# Nanobody design against dihydrodipicolinate reductase

The target is dihydrodipicolinate reductase from Aliiroseovarius.

Target sequence: MGRIAVLLATIMLGNAQNAQAGDAFLPMRGDEIRAALTDARVVYSGKDQGRWQLFHADGRTLYVAGAESWGRWFVKEDQYCSSWPPASHVDCYDMLRAGDRVRFVGARGTIYEGGIK

Starting nanobody, numbered sequentially along the chain: QVQLQESGGGLVQPGGSLRLSCAASGFTFSDSNLYWVRQAPEKGLEWVSTIIVELNETYYKDSVKGRFTVSRDNAKNTLYLQMNSLKPEDAAQYYCAKEKESESIGPFFDPSGIYRGQGTQVTVSS

Computed backbone of the complex, before any changes:
């Protein structure tokens, strides 16, 4: 249980961190975002655990956080954008992907991560 | 700095028309989504209409649908509200508004987070 056990756990955590981290998160181009999200589901994790979102090919999106909210999504250049009328703002996010994990990164650095199916 | 200045209000009879203007500066107008709200005496702000540039769509409160039209002129950095068939219940101070930035992945409303001008008064009386 001494420092050798901690070093072995660190090595195993390093290997587990590589397995947990899996692939590196790589930026997505706009065409990749459309292809990934169309008719897809994202199940959020971390601070947003228990929330999920559906993306329809026609630009409708359903966000579920207990209550259901319908909005619109689209791709603008290389960003995912959403709108929740009648609110006037449209928020756009860079997207990154690592395997079945995606991240949405807001203009001020807020990160939303989830599994995409 | 975001600046919005409303004009075009006045006194009109029921059934009449007015066109409100909102002169904007301090942000890229052509990329910005804007909306109209109104406030009658001793009442809260009431949403009227929204224009969303990215969707090329306009949205209206049910009670004004078919009577009010929101539009914009990018060359003049001006948002408009054409108000037809005005009713006494439309009398209010009208404001154009821009929401402050939000980074919620889903729907989120920050009621403290709007820019608006000083408004323009619309009075509807016989």
């Amino acid at each position: 249980m001494g420092r050798i056990a901690v070093l072995l756990a660190t090595i195993m955590l390093g290997n587990a961190q590589n397995a947990q981290a899996g692939d590196a998160f790589l930026p997505m181009r706009g065409d990749e975002i459309r292809a990934a999200l169309t008719d897809a589901r994202v199940v959020y994790s971390g601070k947003d655990q228990g929330r999920w979102q559906l993306f329809h090919a026609d630009g409708r999106t359903l966000y579920v956080a207990g209550a259901e909210s319908w909005g619109r999504w689209f791709v603008k250049e290389d960003q995912y954008c959403s709108s929740w009328p009648p609110a006037s703002h449209v928020d756009c996010y860079d997207m990154l992907r690592a395997g079945d994990r995606v991240r949405f990164v807001g203009a001020r650095g807020t990160i939303y991560e989830g599994g995409i199916k | 700095q975001v600046q919005l200045q409303e004009s075009g209000g006045g006194l009109v009879q029921p059934g009449g028309s007015l066109r409100l203007s909102c002169a904007a500066s301090g942000f890229t107008f052509s990329d910005s989504n804007l909306y109209w709200v109104r406030q009658a005496p001793e009442k809260g702000l009431e949403w009227v209409s929204t224009i969303i540039v990215e969707l090329n769509e306009t949205y209206y409160k049910d009670s004004v649908k078919g009577r009010f039209t929101v539009s914009r002129d990018n060359a003049k950095n001006t948002l408009y509200l054409q108000m037809n068939s005005l009713k006494p219940e439309d009398a209010a101070q009208y404001y154009c508004a821009k929401e402050k930035e939000s980074e919620s992945i889903g729907p989120f409303f920050d009621p403290s987070g709007i820019y608006r001008g000083q408004g323009t008064q619309v009075t509807v009386s016989s």

All structures and binding changes here are computed, not measured.

## 1. E57D/F109Y

Relative to the starting design, E57D/F109Y is predicted to disfavor complex formation. In binder CDR2, the shorter D57 keeps the salt bridge to target R72, and CDR3 position 109 has no steady target contact with either ring. The contacts do not explain the loss, and neither mutation is kept.

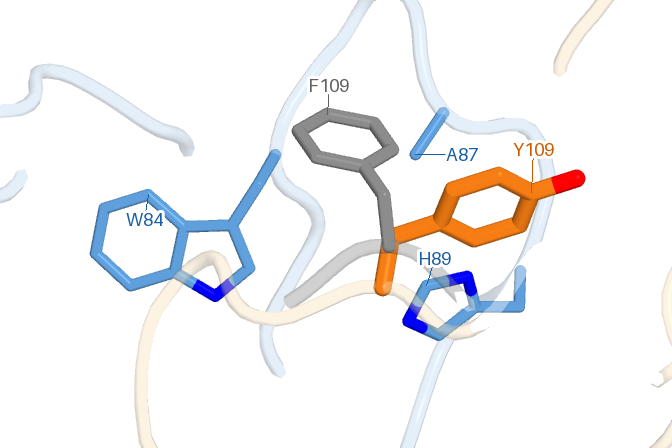
F109Y near target W84, A87 and H89, with the old side chain gray, the new one orange and target residues blue. Here and below, any dashes link polar atoms that lie close in one sampled model; some don't hold up in repeat predictions, and the text doesn't count them.

## 2. N33P/I52Y

As a result of N33P/I52Y, much predicted affinity is lost. Binder N33 in CDR1 hydrogen-bonds to the backbone of target S88, and I52 in CDR2 rests against target P85. The variant has no reliable bound structure and is dropped. Proline cannot donate that hydrogen bond and tyrosine may crowd the target loop, so either could be responsible.

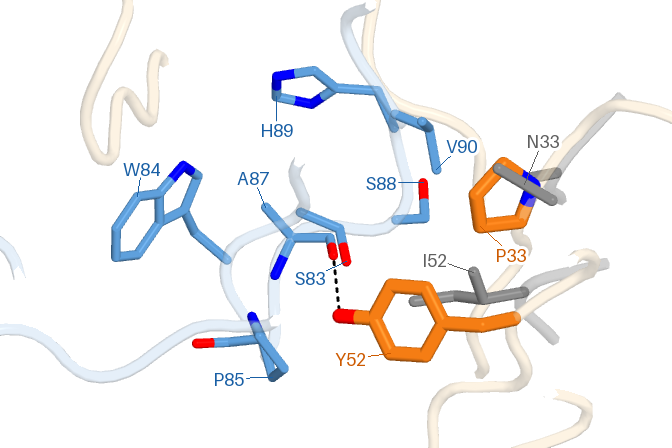
N33P/I52Y beside the target stretch from S83 to V90.

## 3. E57W/S104N

The predicted affinity of E57W/S104N, set against the starting design, comes out far behind. Tryptophan removes the charge that pairs with target R72. Binder S104 in CDR3 bonds to target Y93 through its backbone, which asparagine could in principle also do. The lost salt bridge is a plausible cause, but the mutations are not separated and the new complex is too uncertain to inspect. Both are discarded.

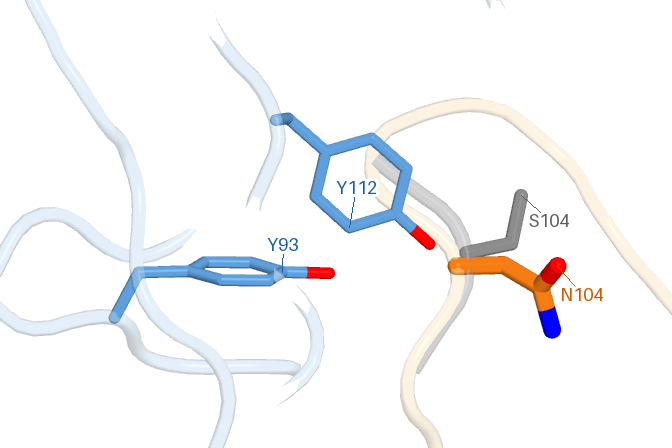
S104N near target Y93 and Y112.

## 4. N33Q/G106A

Consider N33Q/G106A. It greatly hurts predicted binding. Glutamine lengthens the side chain that reaches the backbone of target S88, while alanine adds a methyl where binder G106 only grazes target Y63 and W84. Either might upset a close fit, though the variant cannot be placed on the target with confidence. The starting design stays.

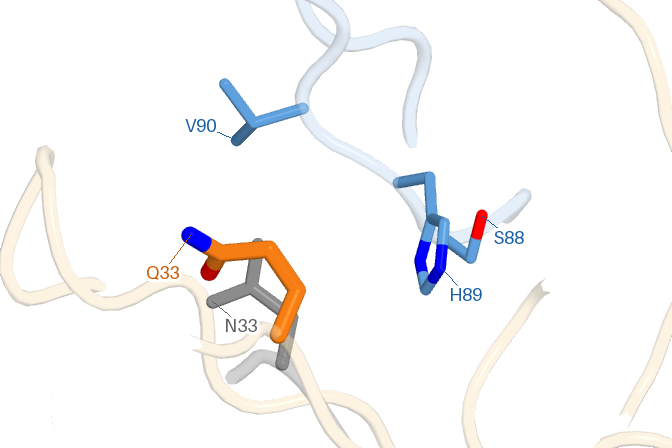
N33Q near target S88, H89 and V90.

## 5. E103T/I105V

The predicted binding outlook for E103T/I105V is strongly negative. Binder E103 hydrogen-bonds to the backbone of target A107, R108 and T110, and to the T110 side chain. Binder I105 sits in an aromatic pocket of target Y44, Y63, Y93, F104 and Y112. Both CDR3 replacements are shorter and may fail to reach these partners. No dependable complex emerges, and neither is kept.

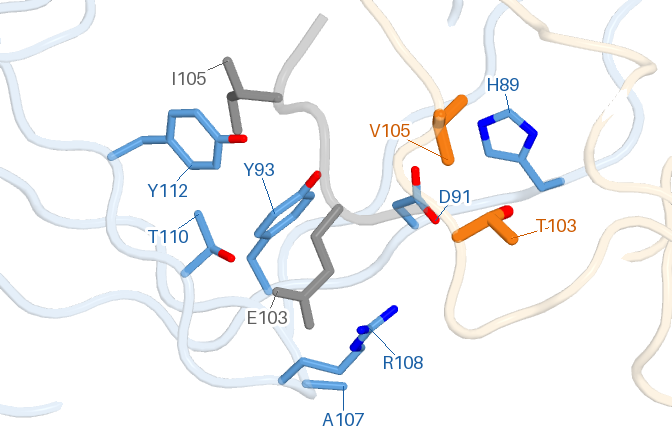
E103T/I105V laid onto the earlier design's pose, with target residues including Y93, A107, R108, T110 and Y112.

## 6. S104V

Relative to the starting design, S104V is predicted to favor complex formation. The backbone hydrogen bond to target Y93 persists, and nearby binder residues gain bonds: S102 to target D91, and the I105 backbone to target Y112. Valine is β-branched and prefers an extended backbone, so it may hold this part of CDR3 in a shape that suits the target strands. This variant becomes the best design so far.

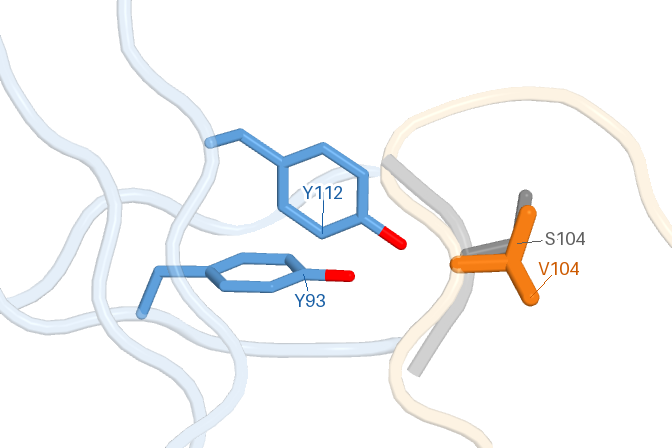
S104V near target Y93 and Y112.

## 7. I52L

With I52L, a large amount of modelled affinity is lost. The side chain shifts from target P85 to S88. Binder E54 gains a salt bridge to target K76 but leaves V90, and binder I105 loses target Y44. Since leucine matches isoleucine in size, the branching seems to matter for seating CDR2. I52 is retained.

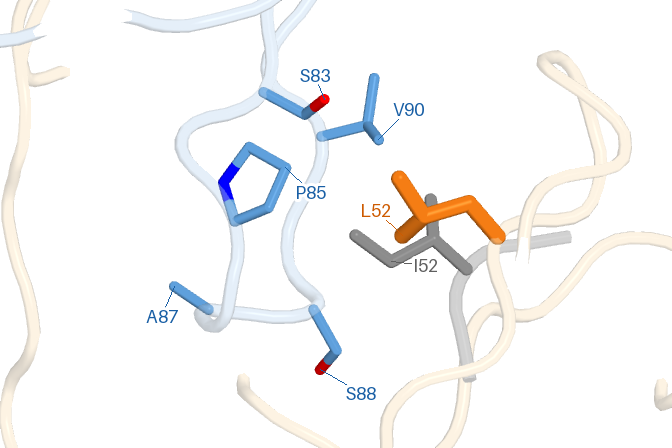
I52L among target S83, P85, A87, S88 and V90.

## 8. T50D/G106P

The computed affinity of T50D/G106P comes out far behind the best design so far. Binder T50 in CDR2 hydrogen-bonds to the backbone of target P86 and touches S88. Aspartate would put a negative charge there with no hydroxyl to donate, and proline would restrict the CDR3 backbone. Without a trustworthy bound structure, both explanations remain tentative. The pair is dropped.

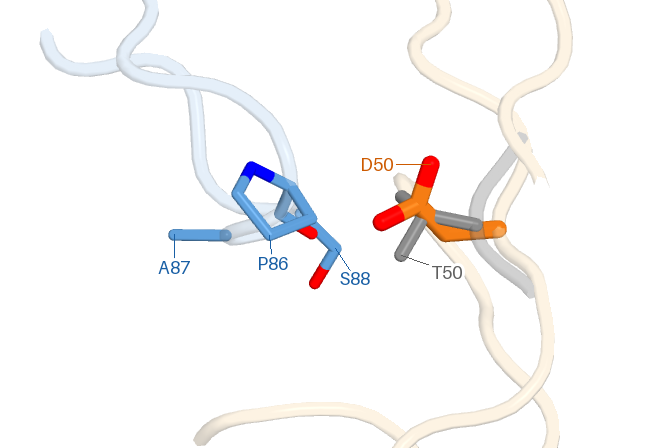
T50D laid onto the earlier design's pose, beside target P86, A87 and S88.

## 9. Y35Q/S102T

Consider Y35Q/S102T. It helps predicted binding. In CDR1, Q35 keeps the tyrosine's contact with target S88 and adds a hydrogen bond to the P86 backbone. In CDR3, T102 still bonds to target D91, now through its backbone too, and also leans on target H89. Either mutation could supply the gain, and both are carried forward with S104V.

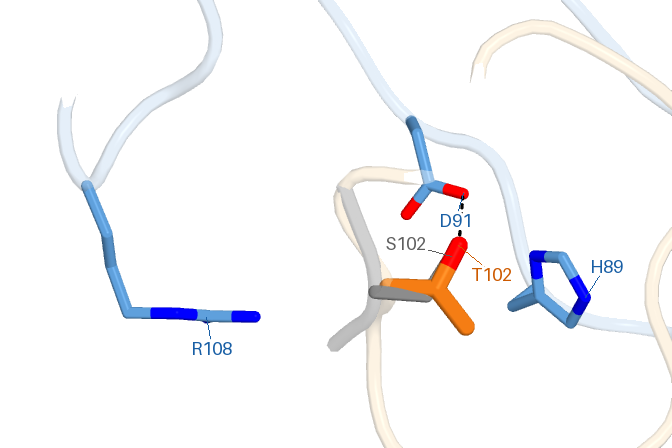
S102T near target H89, D91 and R108.

## 10. N33T

For N33T, the modelled binding outlook is strongly negative. Threonine may be too short to reproduce the asparagine's bond to the backbone of target S88. As with the variants carrying proline or glutamine here, no reliable complex is found, but this time the loss traces to position 33 alone. N33 stays.

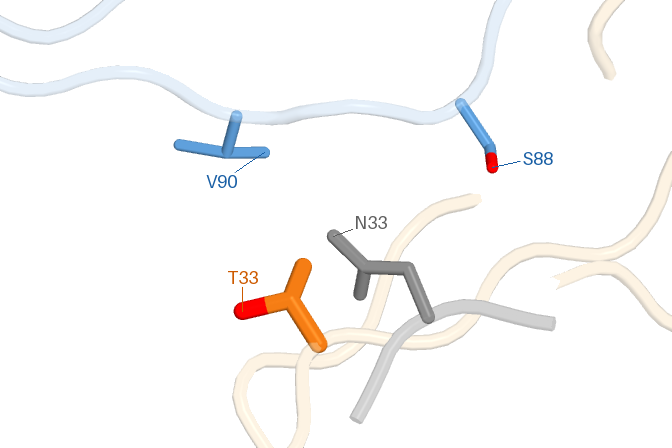
N33T near target S88 and V90.

## 11. Q35S/I105F

Relative to the best design so far, Q35S/I105F is expected to disfavor complex formation. The small S35 loses the hydrogen bond to target P86 and only brushes the loop. Binder F105 meets the same aromatic residues as isoleucine but loses the backbone bond to target Y112. Both changes could contribute, and neither is kept.

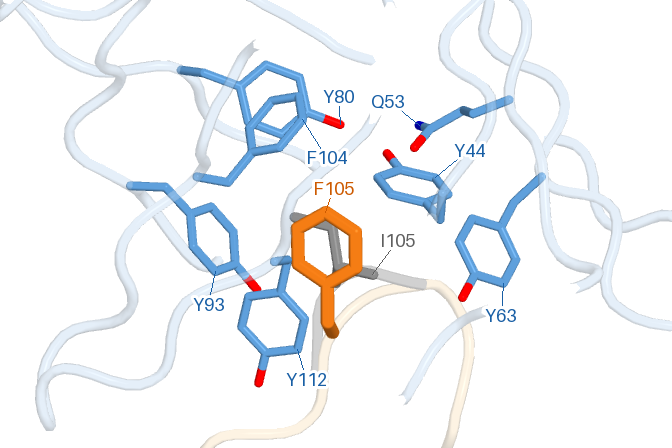
I105F among target residues including Y44, Y63, Y93, F104 and Y112.

## 12. E57D/E99A

As a result of E57D/E99A, predicted affinity falls sharply. D57 again keeps its salt bridge to target R72. In CDR3, A99 still touches target H89 but gives up the glutamate's hydrogen bonds to S88 and its contact with A87. Binder F108 also loses a backbone bond to target H89. These losses point toward E99A, although E57D appears in an earlier losing variant and may share the cost. Both are discarded.

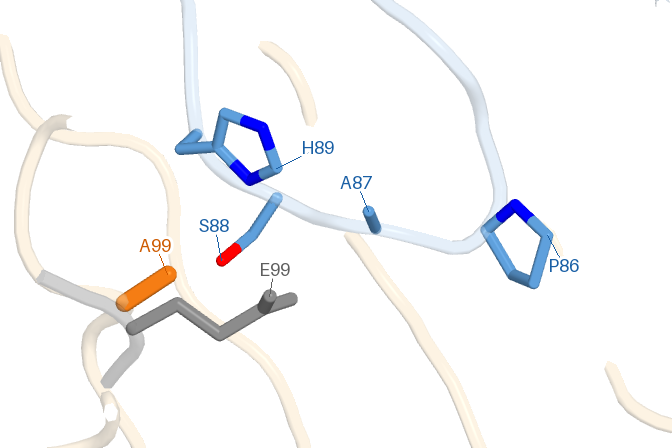
E99A beside target P86, A87, S88 and H89.

## 13. I105F

The predicted affinity of I105F alone, set against the best design so far, comes out behind. The ring again occupies the aromatic pocket without the backbone bond to target Y112. Binder T50 loses its packing against target P86, as does binder T102 against target H89, and new hydrogen bonds from binder E99 to H89 evidently do not compensate. The extra bulk may displace CDR3, so I105 is retained.

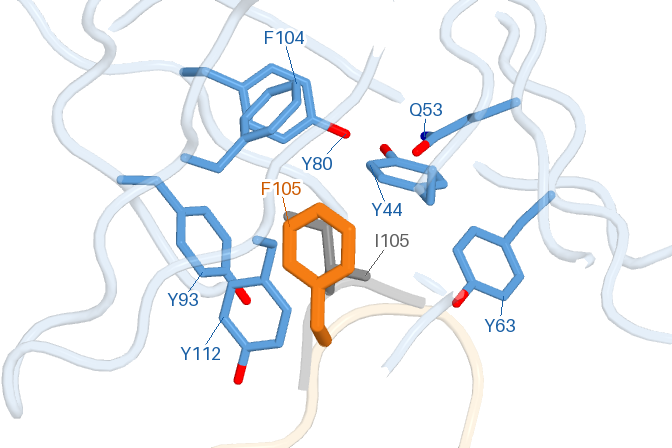
I105F with surrounding target residues including Y44, Y63, Y93, F104 and Y112.

## 14. Q35L/P107F

Consider Q35L/P107F. It helps modelled binding. L35 stays against target S88 but cannot hydrogen-bond to P86, suggesting that bond is dispensable here. In CDR3, P107 lies against target Y63, S69 and W84, whereas F107 covers P86 and A87 and makes a backbone bond to S69, possibly using the amide hydrogen that proline lacks.

Elsewhere, binder E101 gains a salt bridge to target R108 and binder I105 reaches target W84, though binder E99 loses some packing. The credit cannot be divided, and both mutations are carried forward.

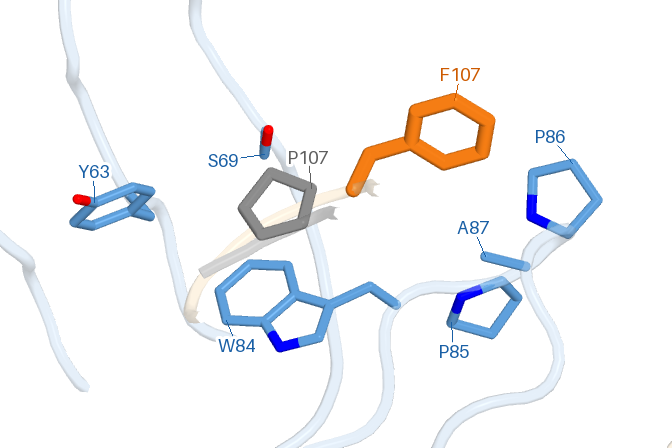
P107F near target Y63, S69, W84, P85, P86 and A87.

## 15. G106A/F107E

The predicted binding outlook for G106A/F107E is strongly negative. Binder A106 touches target Y63 and W84 but loses the glycine's backbone bond to H89. Binder E107 moves from target S69, P86 and A87 to W84 and H89, bringing its negative charge close to target D91. Repulsion and a reshaped CDR3 may both contribute, and neither mutation is kept.

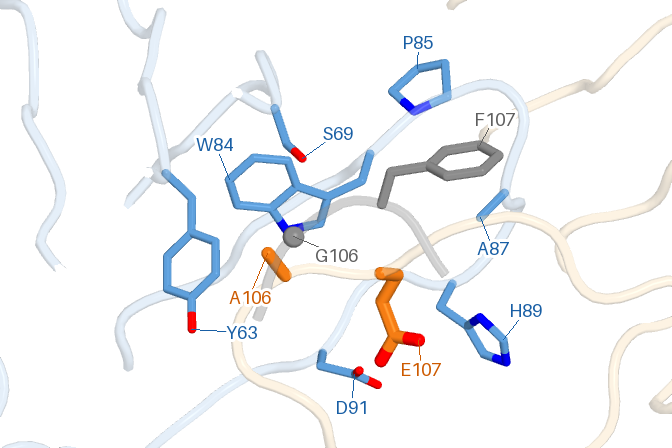
G106A/F107E near target residues including Y63, S69, W84, H89 and D91.

## What the predictions favor

The best design overall carries Y35L/S102T/S104V/P107F. It is predicted to bind far better than the start, with a confidently modelled interface.

Final sequence: QVQLQESGGGLVQPGGSLRLSCAASGFTFSDSNLLWVRQAPEKGLEWVSTIIVELNETYYKDSVKGRFTVSRDNAKNTLYLQMNSLKPEDAAQYYCAKEKETEVIGFFFDPSGIYRGQGTQVTVSS

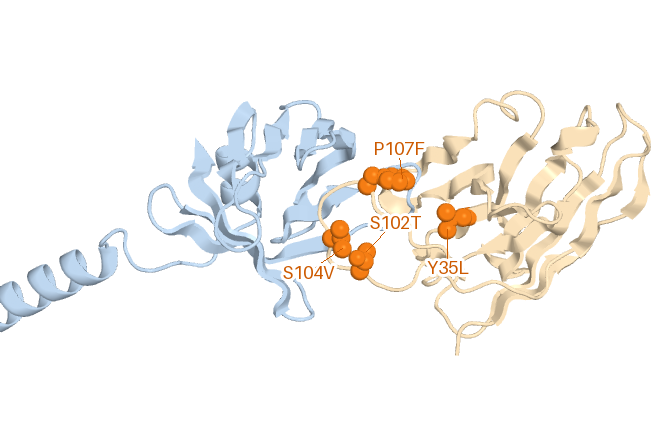
The final complex, with the target pale blue, the binder pale orange and side chains that differ from the start as orange spheres.

The predictions favor a binder that surrounds the target's P85–H89 loop. Binder N33, T50 and E99 supply hydrogen bonds, while W47, I52 and Y59 supply nonpolar packing, joined by L35 and F107, which are favored as a pair. Acidic side chains at binder positions 57 and 101 meet target R72 and R108.

In CDR3, the favored design has a long, hydrogen-bonding E103 at the target's A107–T110 turn, an aliphatic I105 in the aromatic pocket and a flexible G106. Valine at 104 helps on its own, and threonine at 102 helps in combination with Y35Q.

The clearest mutations to avoid are N33T, I52L and I105F, each predicted to weaken binding alone. Paired mutations also caution, less directly, against shortening binder E99 or E103, replacing E57 or G106, and placing an acid at 50 or 107.